# Editing a minibinder against a CdiI immunity protein domain

The target was a CdiI immunity protein domain-containing protein from Alicyclobacillus cellulosilyticus, possibly represented here by a single domain.

Target sequence: MRSHLQYGEVINLIMENLNHLKDFLVGYWHMDVESTESGLKDVFKEMDKDAIQKMVLLIDRFLGSTDIDEDKIKFIEYCTDVYYPDMEPIQWLKHIREKLYDYVVRH

The site combined a largely hydrophobic helical face, including Y7, V10, I11, I14 and L18, with a more charged region around R61, D67 and D71. An 88-residue minibinder met it mainly through its first two helices.

Starting design: PAAFLIRAMREFLEEVPIEDLRVFLDILERMLDAVRRAEIRGGEIYLRVEDPQGNTIHEMDIPEEEVDRFIRDLEELIRRARERLAAS

Folding the sequences together gives this model.
């Protein structure tokens, strides 16, 4: 009983930040999303400033990690089923990060 | 992606309290054992990690071409976790 919760709790802690980023990207830019801008409007409508600021930090951690670019690209493409031919996936995520940051600082 | 699980575990290893390190190490060892036993089907393996009671605590599909790197990264994490335990 207790060992089951402890193992599951450790896995949950390991995955917490990655799952938060995954859920964010999936929630706003996977299926039924018309554009990058449409997703951003939904973010600003639904998330408070503190939650957006936390997401900026998670994106910065992801972008700044030592993972090779190919792995980062695969993650972004896995989370977002949106076809954006105008930007490379890493550039796109940097663009999202900048829009979130700008929103946070304007308040 | 398998590489992102490795990154998450590497970050966790740097911050994990000693009290949780033994459980973390056991998870890593179970994960390595599971991936080594898995059979490739349709270009992927199915990784299922269990606790000691047989409950699934994590599962994912790993493309065949990512398996060797995943195994090597797990082995490195296990070595580092063991070194931290020995130093404590």
């Amino acid at each position: 009983m207790r060992s089951h919760l402890q193992y599951g709790e450790v896995i949950n802690l390991i995955m917490e930040n990655l799952n938060h980023l995954k859920d964010f990207l999936v929630g706003y830019w996977h299926m039924d999303v018309e554009s990058t801008e449409s997703g951003l409007k939904d973010v600003f409508k639904e998330m408070d400033k503190d939650a957006i600021q936390k997401m900026v930090l998670l994106i910065d951690r992801f972008l700044g990690s030592t993972d090779i670019d190919e792995d980062k690209i695969k993650f972004i493409e896995y989370c977002t089923d949106v076809y954006y031919p105008d930007m490379e996936p890493i550039q796109w995520l940097k663009h999202i990060r900048e829009k979130l940051y700008d929103y946070v600082v304007r308040h | 992606p398998a590489a992102f699980l490795i990154r998450a575990m590497r970050e966790f290893l740097e911050e994990v309290p000693i009290e949780d390190l033994r459980v973390f190490l056991d998870i890593l060892e179970r994960m390595l054992d599971a991936v080594r036993r898995a059979e490739i089907r349709g270009g992927e393996i199915y990784l299922r990690v269990e606790d000691p009671q047989g409950n699934t605590i994590h599962e994912m599909d790993i493309p065949e071409e990512e398996v060797d790197r995943f195994i090597r990264d797990l082995e490195e994490l296990i070595r580092r976790a063991r070194e931290r335990l020995a130093a404590s």

All structures and changes in binding were computed, not measured. Each variant was made from, and compared with, the best design so far, called the incumbent. Edits always refer to binder residues.

## R7->F and E11->L

The variant with R7->F and E11->L gave a predicted affinity gain. In binder helix 1, R7 had formed a salt bridge with target D67, and E11 another with target R61. The new phenylalanine packed against target F62, D67, D71 and K72, while the leucine lay against R61 and hydrogen-bonded to it through the backbone. Binder R10 took over the bridge to D67. Added nonpolar packing may have helped, though neither edit could be credited alone. Both were carried forward.

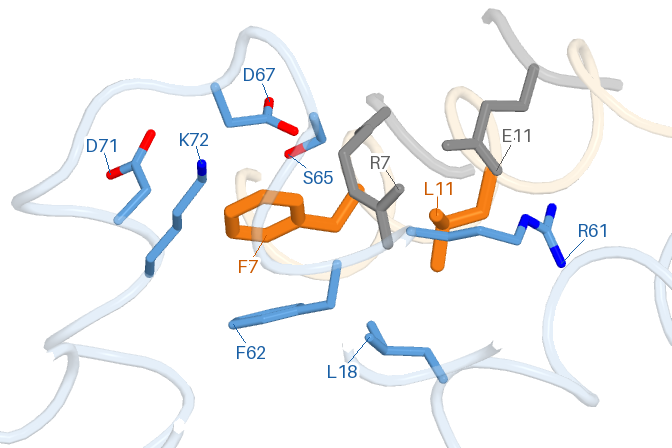
R7->F and E11->L near target R61, F62 and D67, with old side chains in gray, new ones in orange and target residues in blue. Each close-up shows one of several predicted models, with close polar atoms joined by dashes; some don't hold up in repeat predictions, and the text doesn't count them.

## F4->Y

The F4->Y variant was predicted to bind more weakly than the incumbent. In helix 1, F4 had rested against target K74, F75 and Y78. Tyrosine kept F75 but exchanged the others for L18, and binder F7 lost touch with target D67 and K72. The added hydroxyl probably suited this aromatic patch poorly. F4 stayed.

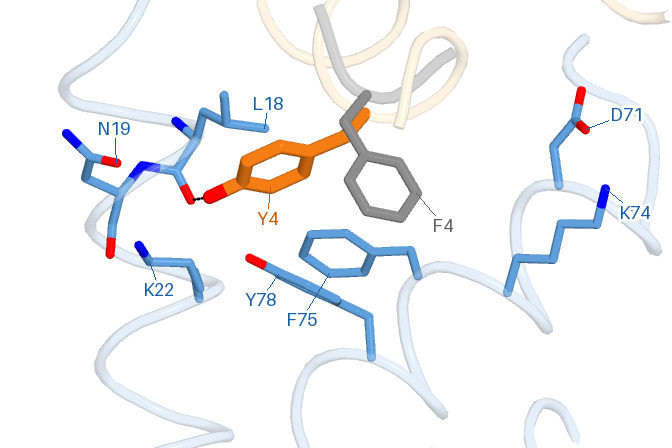
F4->Y with target L18, K74, F75 and Y78.

## F24->V and R69->Q

Together, F24->V and R69->Q left predicted affinity about where it was. In helix 2, F24 had packed against target I14, whereas valine only grazed V10 and I14. In helix 3, glutamine gave up the arginine's contact with target I68 and its salt bridge to D71. Binder F7 newly reached target I68 and F75, perhaps compensating. Neither edit was kept.

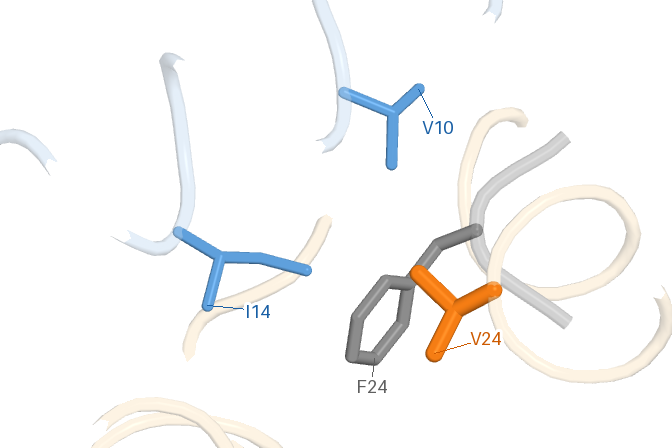
F24->V with target V10 and I14.

## A8->M

A8->M made the binder less potent in the prediction. Methionine touched the same target residues as this helix 1 alanine, I14, M15 and L18, so the contacts did not explain the loss. A long side chain may have crowded a spot where the helices came close. A8 remained.

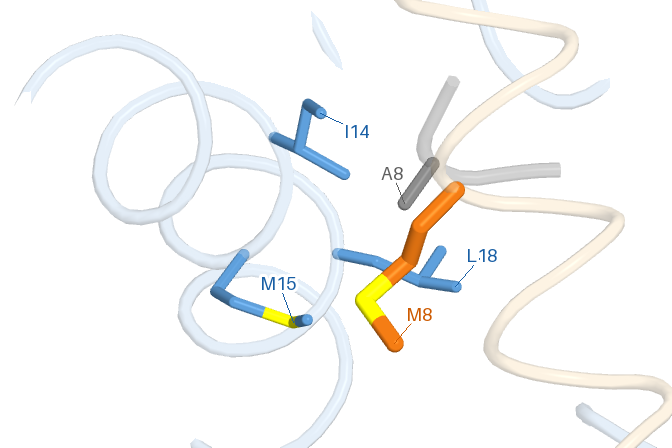
A8->M with target I14, M15 and L18.

## F12->Y

The F12->Y variant's predicted affinity increased. Both rings packed from helix 1 against target V10, L13 and I14, and no new hydrogen bond appeared, leaving the gain without a clear cause. Tyrosine may have preserved the packing while presenting a more polar edge to water. This variant became the incumbent.

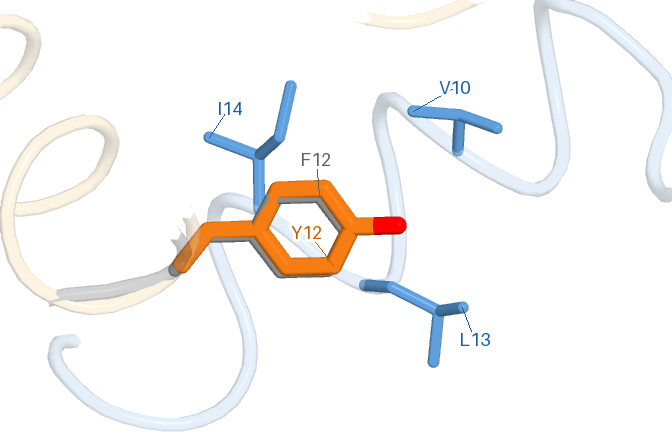
F12->Y with target V10, L13 and I14.

## F7->A and I27->V

Combining F7->A with I27->V gave a large predicted affinity gain. F7 had lain against target L18, F62 and D67; alanine only brushed L18 and D67. In helix 2, valine retained target Y7 and V10 but released I11. Elsewhere, binder L11 reached target L18, and binder E19 and D20 gained hydrogen bonds to target S3. The smaller side chains may have let the binder settle differently, although their shares could not be separated. Both were carried forward.

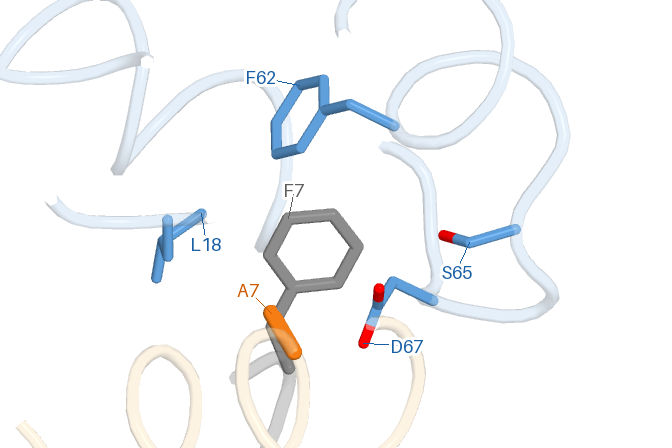
F7->A with target L18, F62 and D67.

## R10->Q and E14->K

With R10->Q and E14->K, both in helix 1, predicted binding was far weaker than the incumbent's. Glutamine lost the arginine's salt bridge to target D67 and its hydrogen bond to T66. Lysine replaced the glutamate's bridge to target R61 with a hydrogen bond to the G64 backbone, and binder L11 lost its backbone bond to R61. Disrupted charge pairing was the likely cause, and the pair was dropped.

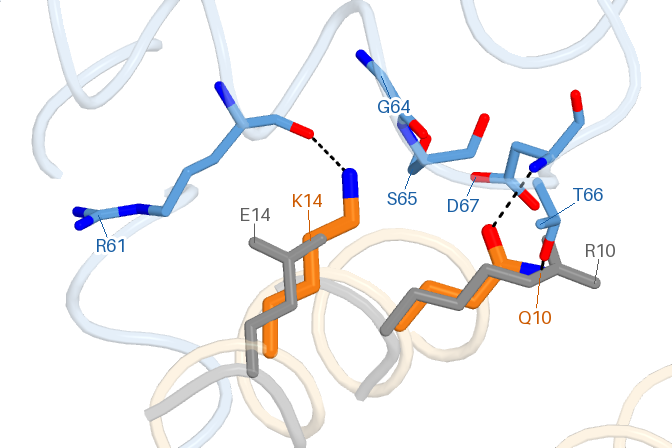
R10->Q and E14->K with target R61, G64, T66 and D67.

## A8->I and E14->Q

A8->I with E14->Q sharply weakened predicted affinity. The variant could not be placed reliably on the target, so its contacts were unknown. Branched isoleucine might have crowded target I14, M15 and L18, while neutral glutamine could not form the salt bridge to R61. Either could have contributed, and neither was kept.

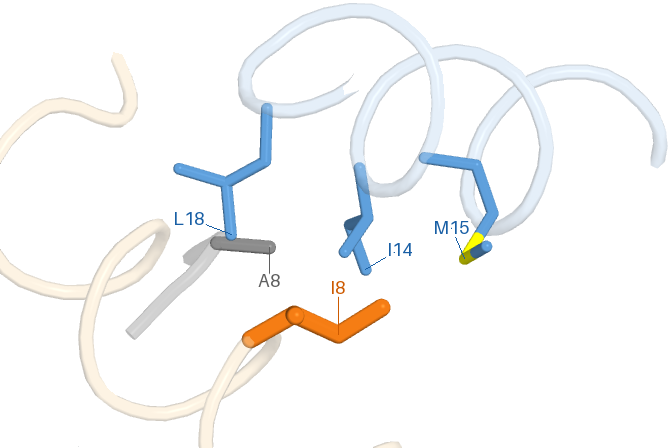
A8->I with target I14, M15 and L18.

## A7->R and D20->N

A7->R and D20->N rendered the binder far less potent by prediction, with no dependable binding arrangement. Arginine restored bulk where alanine had only skimmed target L18 and D67. Asparagine removed the charge from a helix 2 residue that had hydrogen-bonded to target S3 and touched L5. The effects could not be told apart, and the incumbent stood.

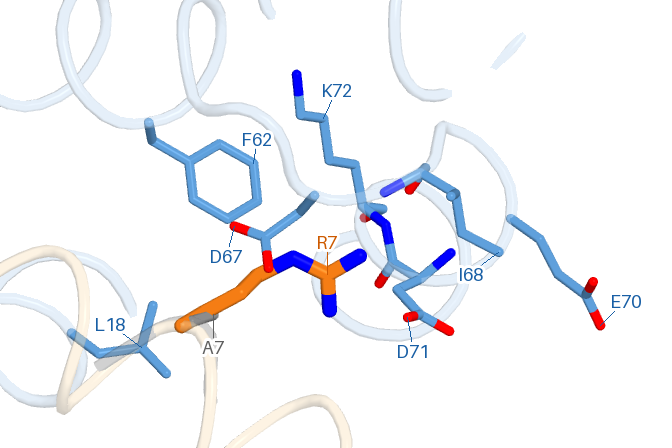
A7->R, laid onto the earlier design's pose, with target L18, F62, D67 and K72.

## E15->D

The E15->D variant's predicted affinity was maintained. Although shorter, aspartate preserved both the hydrogen bond to target N17 and the salt bridge to R61. This helix 1 position apparently accepted either length of acidic side chain. E15 was retained.

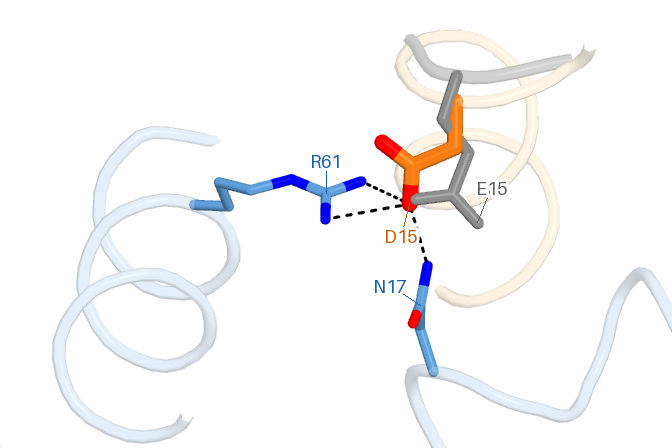
E15->D with target N17 and R61.

## A7->L and F24->M

The variant carrying A7->L and F24->M showed a predicted affinity loss. Leucine packed against target D67, setting a hydrophobic group beside a charge, and methionine lost the ring's contact with target I14. Since valine at binder position 24 had been tolerated in another pair, leucine seemed the likelier cause, though it was not isolated. Both were discarded.

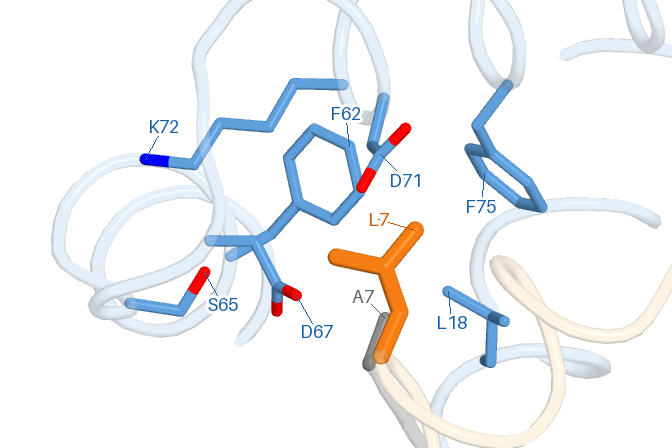
A7->L with target L18, F62 and D67.

## D26->I

For D26->I, modelled binding was on par with the incumbent's. The helix 2 aspartate had both packed against target Y7 and hydrogen-bonded to it; isoleucine kept only the packing. The bond may have been worth little, or nonpolar contact may have replaced it. D26 stayed.

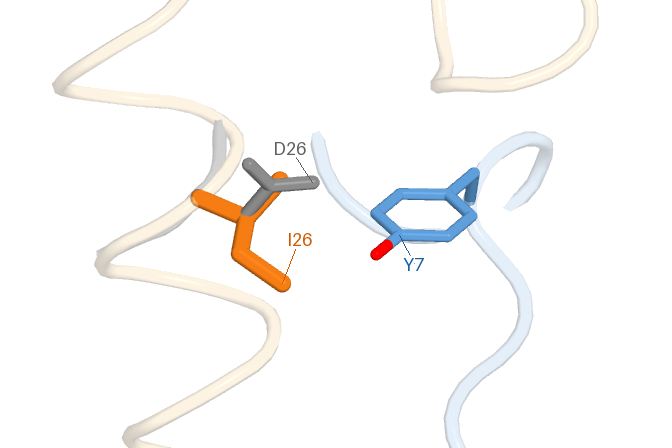
D26->I with target Y7.

## Y12->E and E15->N

The pairing of Y12->E and E15->N weakened predicted affinity. Glutamate at binder position 12 left target L13, kept I14, and bonded to N17 and R61. Asparagine lost the bonds E15 had made to those same partners, and binder E14 also lost its bridge to R61. The relocated acid apparently did not make up for the missing ring and original bridges. Neither edit was kept.

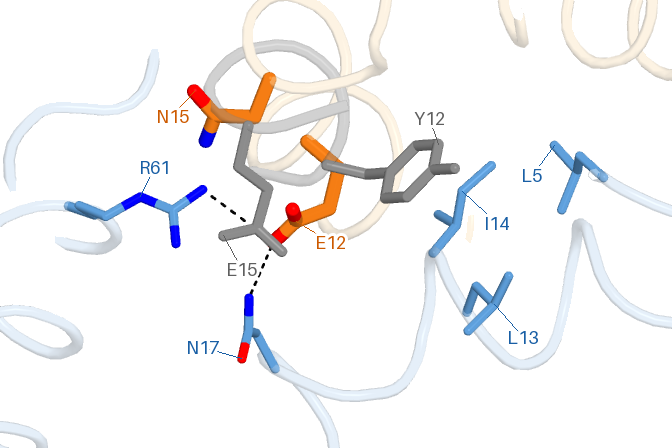
Y12->E and E15->N with target L13, I14, N17 and R61.

## V27->I and R69->I

V27->I with R69->I left the binder less potent in the model. Isoleucine at position 27 regained target I11, but binder E19 and D20 lost their hydrogen bonds to target S3, undoing part of the earlier rearrangement. Isoleucine at position 69 lost target I68 and D71. Glutamine had given up those contacts without a net cost, which cast more suspicion on position 27. The incumbent stood.

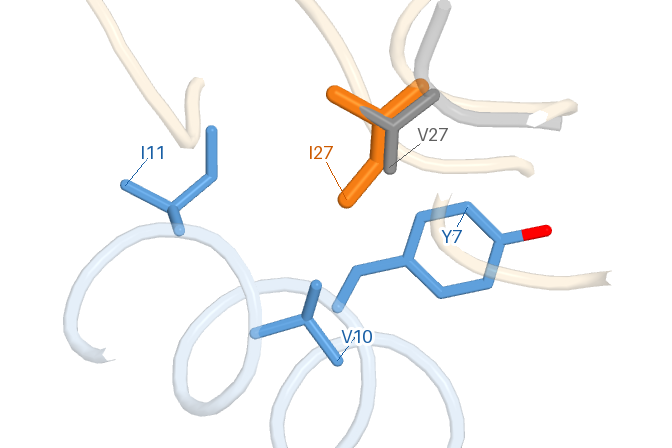
V27->I with target Y7, V10 and I11.

## A8->S

The A8->S variant's predicted affinity decreased. Serine still touched target I14, M15 and L18, but placed an unpartnered hydroxyl among hydrophobic side chains. Farther away, binder E19 lost its backbone bond to target S3. Together with the methionine result, this suggested that the position needed to be both small and nonpolar. A8 was kept.

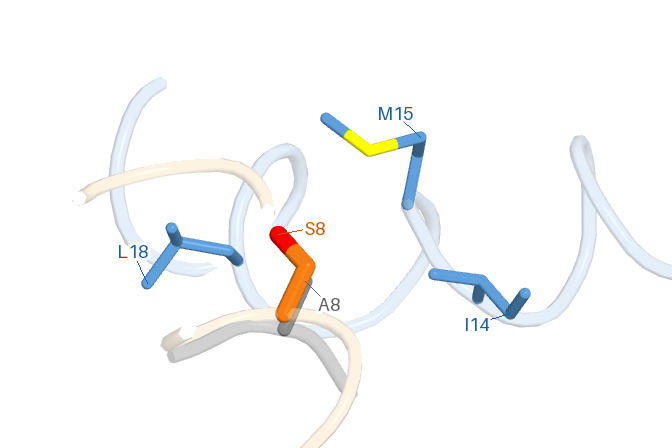
A8->S with target I14, M15 and L18.

## E14->R

E14->R alone brought a large predicted affinity loss. The salt bridge to target R61 vanished, arginine found no lasting partner, and binder L11 again lost its backbone bond to R61. The glutamate probably held R61 in place, which a like charge could not do. This also fitted the losses in the pairs containing lysine or glutamine here. E14 remained.

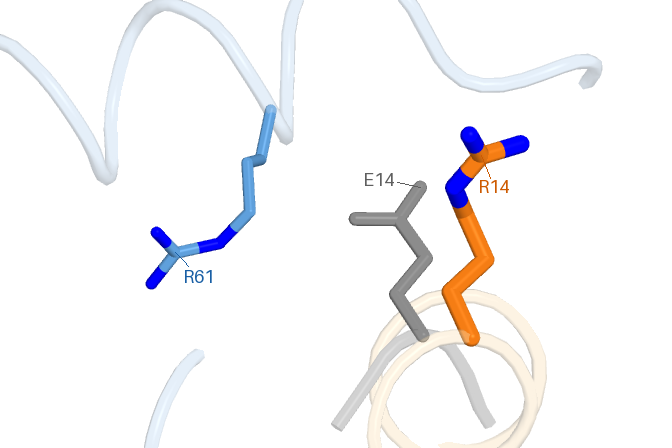
E14->R with target R61.

## F24->N

The F24->N variant was expected to bind about as well as the incumbent. Asparagine made only glancing contact with target L5, V10 and I14, where the ring had packed against I14. That a small polar residue sufficed suggested this position contributed little. The edit was not adopted.

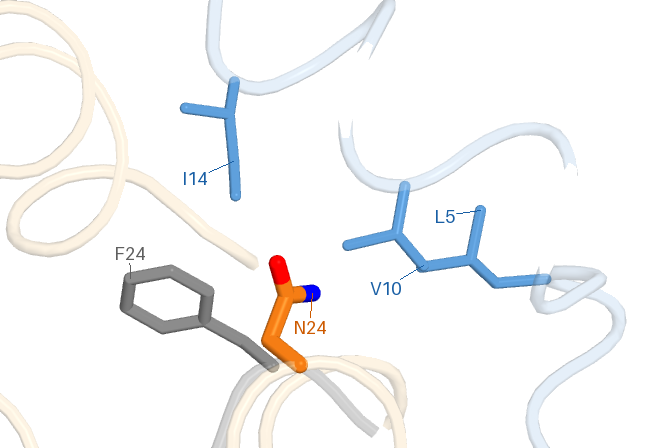
F24->N with target L5, V10 and I14.

## A7->R and Y12->F

A7->R together with Y12->F greatly weakened predicted affinity. Arginine packed against target L18 and F62, hydrogen-bonded to S65 and the F62 backbone, and formed a salt bridge with D67. However, it also sat near the like charge of target K72, and binder R10 lost its bond to target T66. Phenylalanine kept target L13 and I14 but reversed an earlier favorable edit. Crowding and repulsion may have added to that cost. Both edits were dropped.

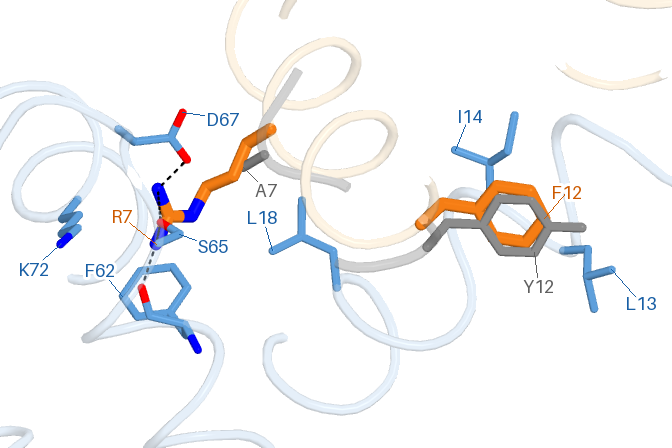
A7->R and Y12->F with target L13, I14, F62, D67 and K72.

## E15->F and E76->K

E15->F and E76->K lowered the binder's predicted potency. Phenylalanine packed against target N17, L57 and R61 but lost the glutamate's polar bonds, and binder L11 lost its backbone bond to R61. In helix 3, E76 had scarcely reached target T66, and lysine made no persistent contact. Losing the acid at position 15 was the more plausible cause. Neither edit was kept.

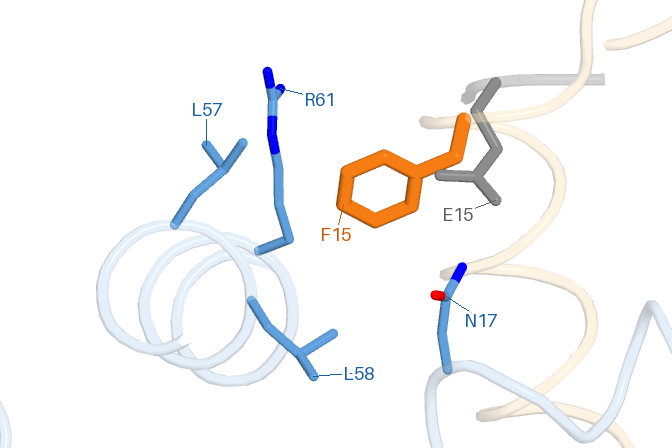
E15->F with target N17, L57 and R61.

## The final design and what the target wanted

The best design differed from the start by R7->A, E11->L, F12->Y and I27->V. It was predicted to bind far better, with a confidently modelled interface.

Final design: PAAFLIAAMRLYLEEVPIEDLRVFLDVLERMLDAVRRAEIRGGEIYLRVEDPQGNTIHEMDIPEEEVDRFIRDLEELIRRARERLAAS

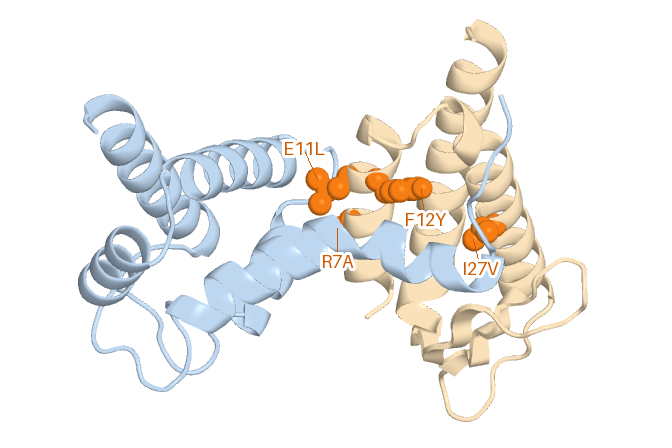
The final complex, with the target in pale blue, the binder in pale orange and side chains that differ from the start as orange spheres.

The predictions favored close, mostly nonpolar packing along binder helix 1: F4 against target F75 and Y78, A8 against I14, M15 and L18, L11 near L18 and R61, and Y12 over L13 and I14. They also favored the small binder residues A7 and V27, although the evidence for these, as for L11, came from paired edits.

Around that packing, the predictions favored acids facing target R61, most clearly binder E14, with glutamate or aspartate at position 15. Binder R10 paired with target D67, and binder E19 and D20 held target S3, but none of these was tested alone. Binder positions 24 and 26 were more forgiving.

The changes to avoid, by prediction, were a positive charge at binder position 14, bulk or polarity at 8, a hydroxyl on the ring at 4 and, less certainly, larger side chains at 7 and 27 or loss of the acid at 15.